A lysine on an exposed helix of Chromosome 2 open reading frame 76, a protein of therian mammals, is the landmark of this site. The starting nanobody surrounds it with CDR1 and CDR3, while CDR2 and the framework cover the neighboring surface. All structures and changes in binding described here come from computation, and none has been checked by experiment.

Target: MSSEKATITVRLIRSFEHRNFKPLVYHGVNLDQTVKEFIVFLKKDVPLRTGLPPPFKHYKYDKMKIIHQAHKSKTNELVLSLEDDDRLLLKEDWTMKAAGVANETEIAFFCEEDYKNYKANPVSSW

Starting nanobody: QVQLQESGGGLVQAGGSLRLSCAASGSISSLFYAGWYRQAPGKEREFVATILRSGSTFYADSVKGRFTISRDNAKNTVYLQMNSLKPEDTAVYYCAVDTSGSAEFNEEDFYWGQGTQVTVSS

Numbering runs sequentially along each chain, with no antibody scheme, which makes that lysine the target's K44. Each candidate is built on the current lead and compared with it.

The first candidate carries F105Q in CDR3, where the binder's phenylalanine rests against target P47 and L48. The mutation is predicted to be strongly deleterious. No reliable bound structure emerges, but a polar amide is probably a poor substitute for a ring covering two nonpolar side chains.

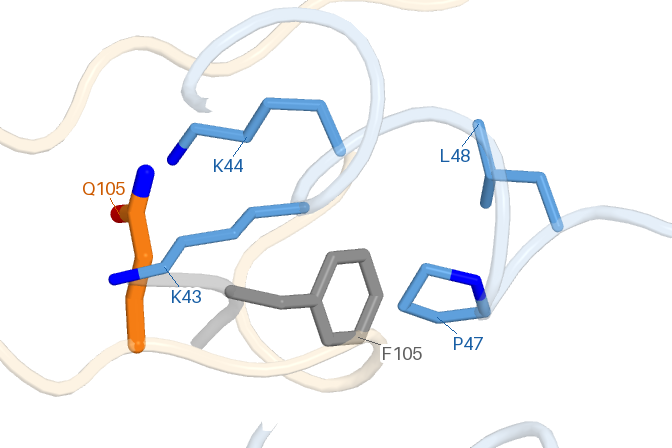
F105Q overlaid on the lead's pose near target K43, K44, P47 and L48, with the old side chain gray, the new one orange and the target blue. In every panel, a dashed line is a polar contact in that particular model; the text goes by what most predictions agree on, which may be fewer bonds.

Y33H changes a CDR1 tyrosine that lies against target K44. This candidate is predicted to bind much worse, and its position on the target is uncertain. Histidine is aromatic, but it may be too small and polar to fill the same space.

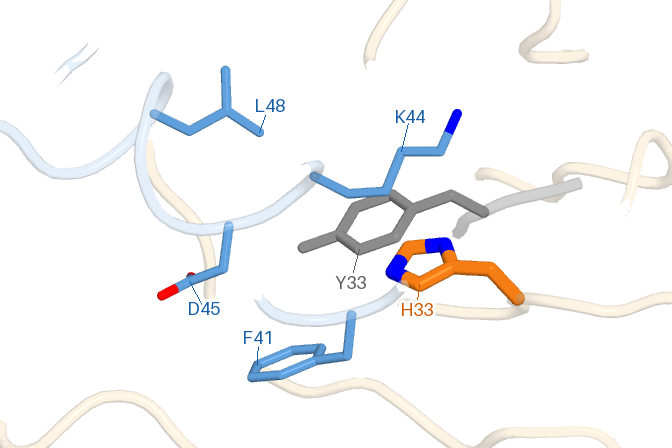
Y33H with target F41, K44, D45 and L48.

L52F and F58V come together in CDR2. Binder L52 touches target E37, V40 and F41, while binder F58 sits against target Q33, F38 and F41. Predicted binding is sharply reduced, with no dependable model of the complex. A ring at 52 could crowd the helix and valine at 58 could leave a gap, but the two effects cannot be separated.

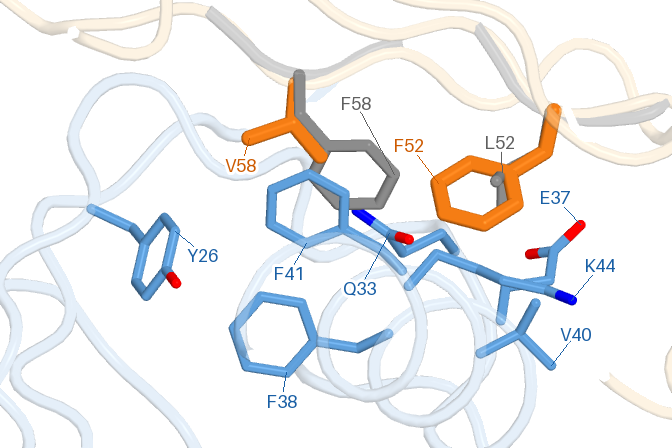
L52F and F58V overlaid on the lead's pose, with target residues including Q33, E37, F38, V40 and F41.

Another candidate combines L52S, F58Y and F105L. The two CDR2 residues flank target F41, and binder F105 covers target P47 and L48. The calculation strongly disfavors the set and cannot place it with confidence. Lost nonpolar surface at 52 and 105 is a plausible cause, though no single mutation can be blamed.

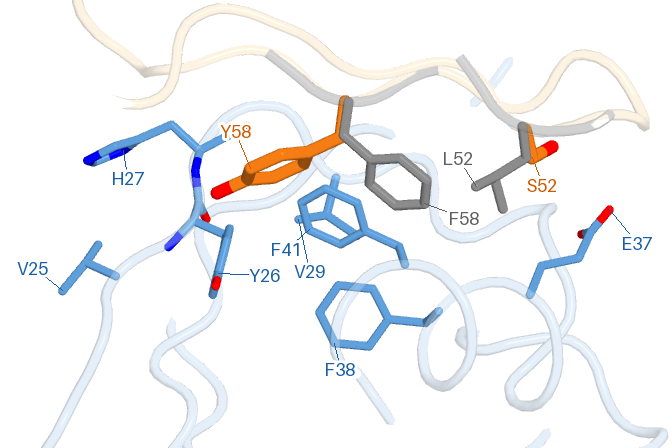
L52S and F58Y overlaid on the lead's pose, with target residues including Y26, E37, F38 and F41.

Y33N puts a short amide in place of the binder tyrosine beside target K44. It is far inferior by the score and yields no trustworthy pose. Together with the histidine result, this suggests that the position needs a sizable, mostly nonpolar side chain.

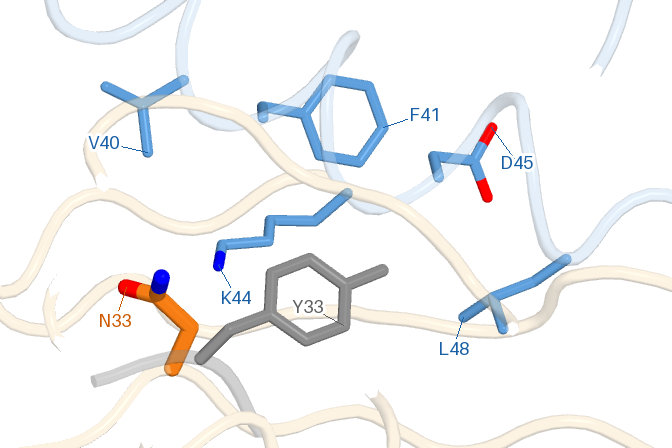
Y33N overlaid on the lead's pose near target V40, F41, K44, D45 and L48.

S102L and F105E both alter CDR3, where the backbone of S102 hydrogen bonds to target K44 and F105 meets target P47 and L48. The pair is predicted to be highly deleterious, and the binding geometry is unresolved. A carboxylate over a nonpolar patch is the likelier problem, given F105Q, although the leucine may contribute.

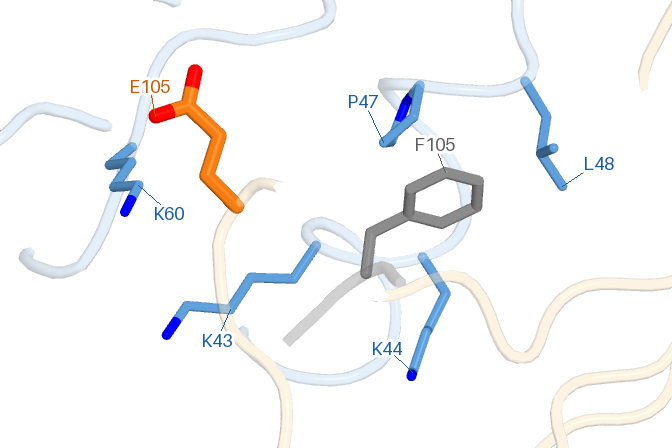
F105E overlaid on the lead's pose near target K43, K44, P47, L48 and K60.

Y33R with S102G changes two binder neighbors of target K44, one that leans on it and one that hydrogen bonds to it through the backbone. Predicted binding is greatly reduced, again without a credible complex. Arginine would bring positive charge close to the lysine, and glycine might loosen the loop.

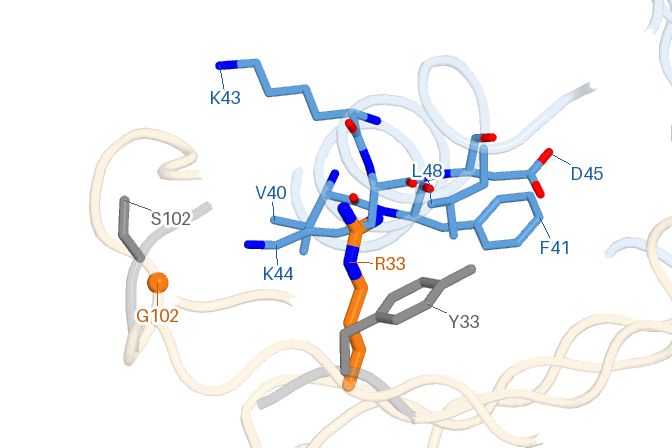
Y33R and S102G overlaid on the lead's pose, with target residues including F41, K43, K44 and D45.

Next come Y33W, S56D and F58Y. Binder Y33 contacts target K44, binder S56 hydrogen bonds to target E37, and binder F58 lies on target Q33, F38 and F41. This candidate is predicted to bind far worse, so the starting design is still the current lead. There is no firm pose to inspect, but tryptophan may be too bulky, and aspartate would be expected to repel target E37.

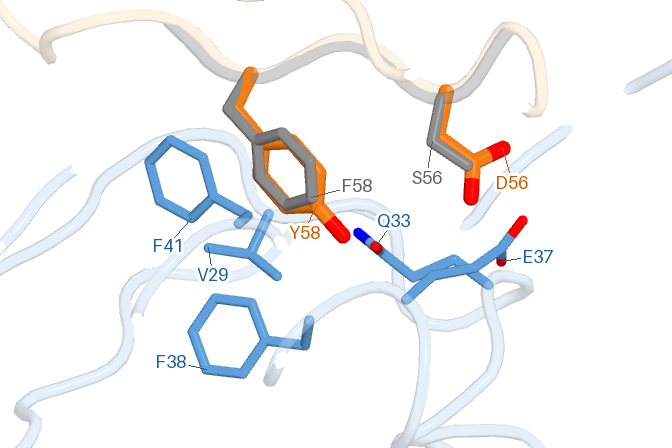
S56D and F58Y overlaid on the lead's pose near target V29, Q33, E37, F38 and F41.

F58Y also appears with A103E and F110V. Beforehand, binder F58 touches target Q33, F38 and F41, while in CDR3, A103 touches target V40 and F110 touches target L48. The calculation strongly favors this candidate, and all three mutations pass into the current lead.

Binder Y58 keeps the ring's contacts and adds a hydrogen bond to target Q33. Binder E103 stays on target V40 while forming a salt bridge with target K36, and V110 still reaches target L48. Elsewhere, framework F47 gains contact with target Y26, D45 and R49, while binder L52 and E104 lose their packing against target V40 and K43, respectively. Adding polar partners while keeping most nonpolar contacts may explain the gain, but the credit belongs to the set. F58Y was also in two disfavored combinations, which shows how little a group's result says about one member.

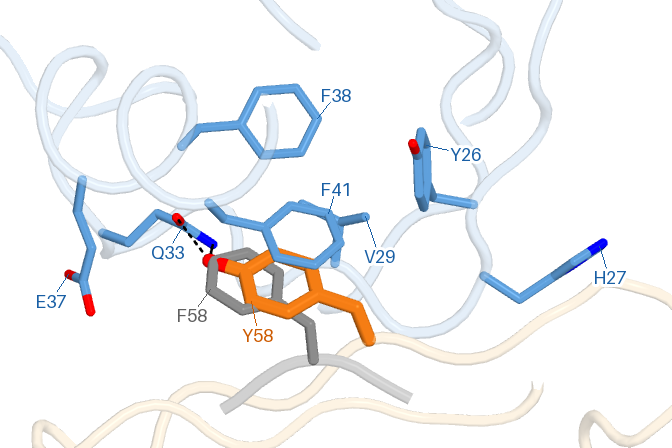
F58Y with target residues including Q33, E37, F38 and F41.

S56N replaces the CDR2 serine that hydrogen bonds to target E37. Predicted binding is improved, and the mutation joins the current lead. Asparagine keeps that bond and adds one to target N30. The longer, neutral amide seems able to bridge both partners without bringing negative charge up to the glutamate, as aspartate would.

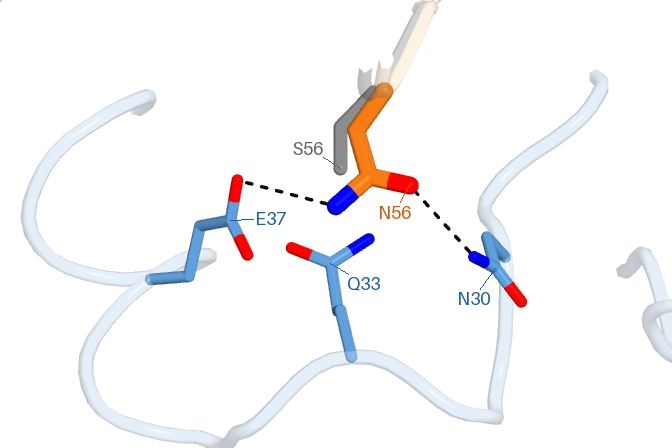
S56N with target N30, Q33 and E37.

L31I and Y33F are paired in CDR1. Binder L31 has no consistent target contact, while Y33 in the current lead lies against target F41, K44, D45 and L48. The pair is predicted to be beneficial, and both are carried forward. Binder I31 likewise makes no lasting contact, and F33 touches the same residues as the tyrosine, so the contacts do not explain the gain. Perhaps phenylalanine keeps a well-sized ring without the cost of burying a hydroxyl, though I31 could also influence the loop's shape.

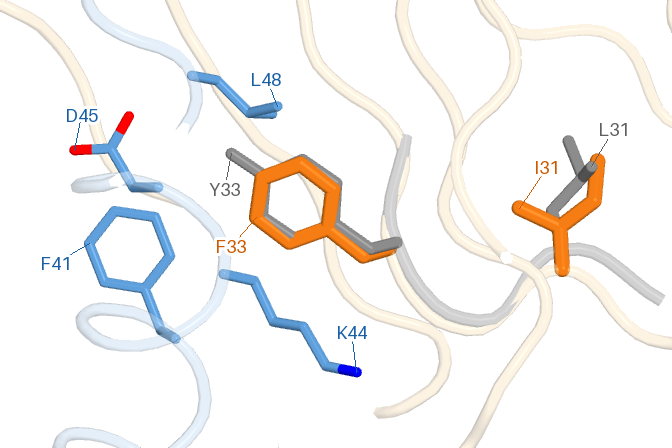
L31I and Y33F with target F41, K44, D45 and L48.

E103S removes the binder glutamate that rests on target K36 and V40 and pairs with the lysine's charge. The mutation is predicted to be neutral and is not kept. Serine loses the salt bridge and only grazes target V40 and K43. The bridge therefore seems to add little, possibly because exposed charges are about as well satisfied by water.

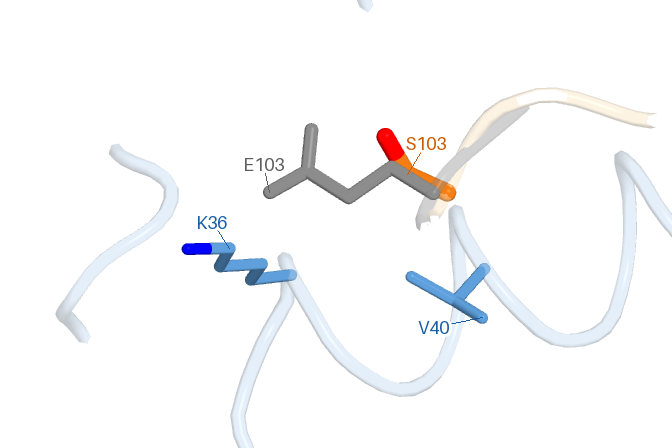
E103S with target K36 and V40.

D98Q alters the CDR3 aspartate that sits against target K44 and forms a salt bridge with it. Predicted binding is essentially unchanged, and the current lead retains D98. Glutamine stays against the lysine and hydrogen bonds to its backbone, which may make up for the lost charge pair.

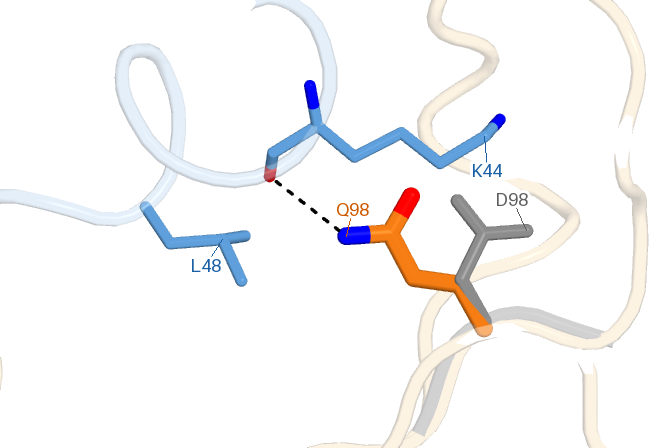
D98Q with target K44 and L48.

S54A takes away a CDR2 hydroxyl that hydrogen bonds to target E37. This candidate is inferior by the score and is set aside. Alanine has no stable contact with the target, and the loss spreads: binder L52 comes off target E37, and binder N56 loses its bonds to target N30 and E37. The serine probably anchors this turn and positions its neighbors.

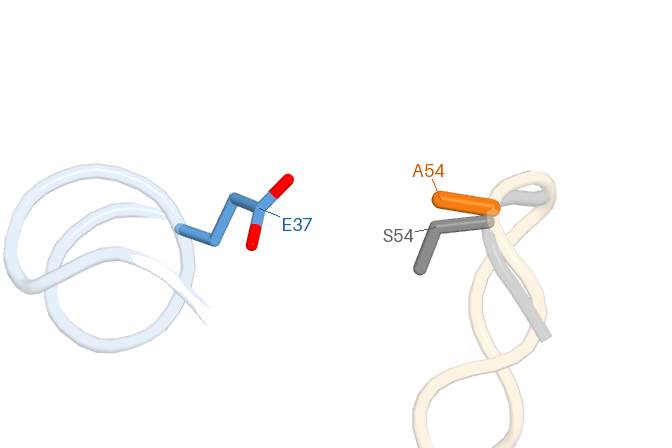
S54A with target E37.

E103D shortens the binder's acidic side chain that touches target V40 and forms a salt bridge with target K36. The calculation has no real preference, so E103 stays. Aspartate makes the same contacts, salt bridge included. Like the serine result, this points to a tolerant position.

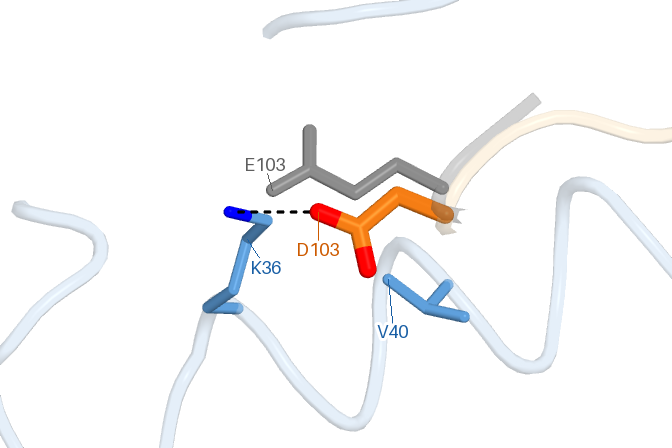
E103D with target K36 and V40.

The best design overall carries L31I, Y33F, S56N, F58Y, A103E and F110V. It is predicted to bind far better than the starting nanobody, and its interface is modelled with confidence.

Final nanobody: QVQLQESGGGLVQAGGSLRLSCAASGSISSIFFAGWYRQAPGKEREFVATILRSGNTYYADSVKGRFTISRDNAKNTVYLQMNSLKPEDTAVYYCAVDTSGSEEFNEEDVYWGQGTQVTVSS

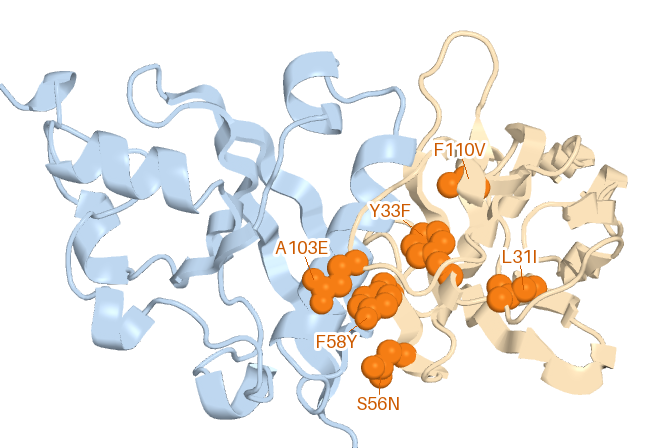
The whole final complex, with the target pale blue, the binder pale orange and the side chains that differ from the start as orange spheres.

For this target, the predictions favor a nonpolar cover over the helix face that carries F41, K44, P47 and L48. On the binder, that means phenylalanine at 33, with tyrosine workable, phenylalanine at 105, and an aromatic ring at 58, where tyrosine can also bond to target Q33. Valine is accommodated at binder 110. Framework Y37, F47 and W112 complete the modelled surface, though they were never varied.

Around that core, the predictions favor neutral hydrogen bonding groups facing target E37 and N30, namely serine at binder 54 and asparagine at 56. The two salt bridges examined look replaceable, since binder 98 accepts glutamine and 103 accepts serine or aspartate. The clearest things to avoid in the binder are smaller polar residues at 33, a polar residue at 105 and loss of the hydroxyl at 54. Arginine or tryptophan at 33, phenylalanine or serine at 52, an acid at 56 and valine at 58 are also suspect, although the calculation disfavors them only as parts of combinations.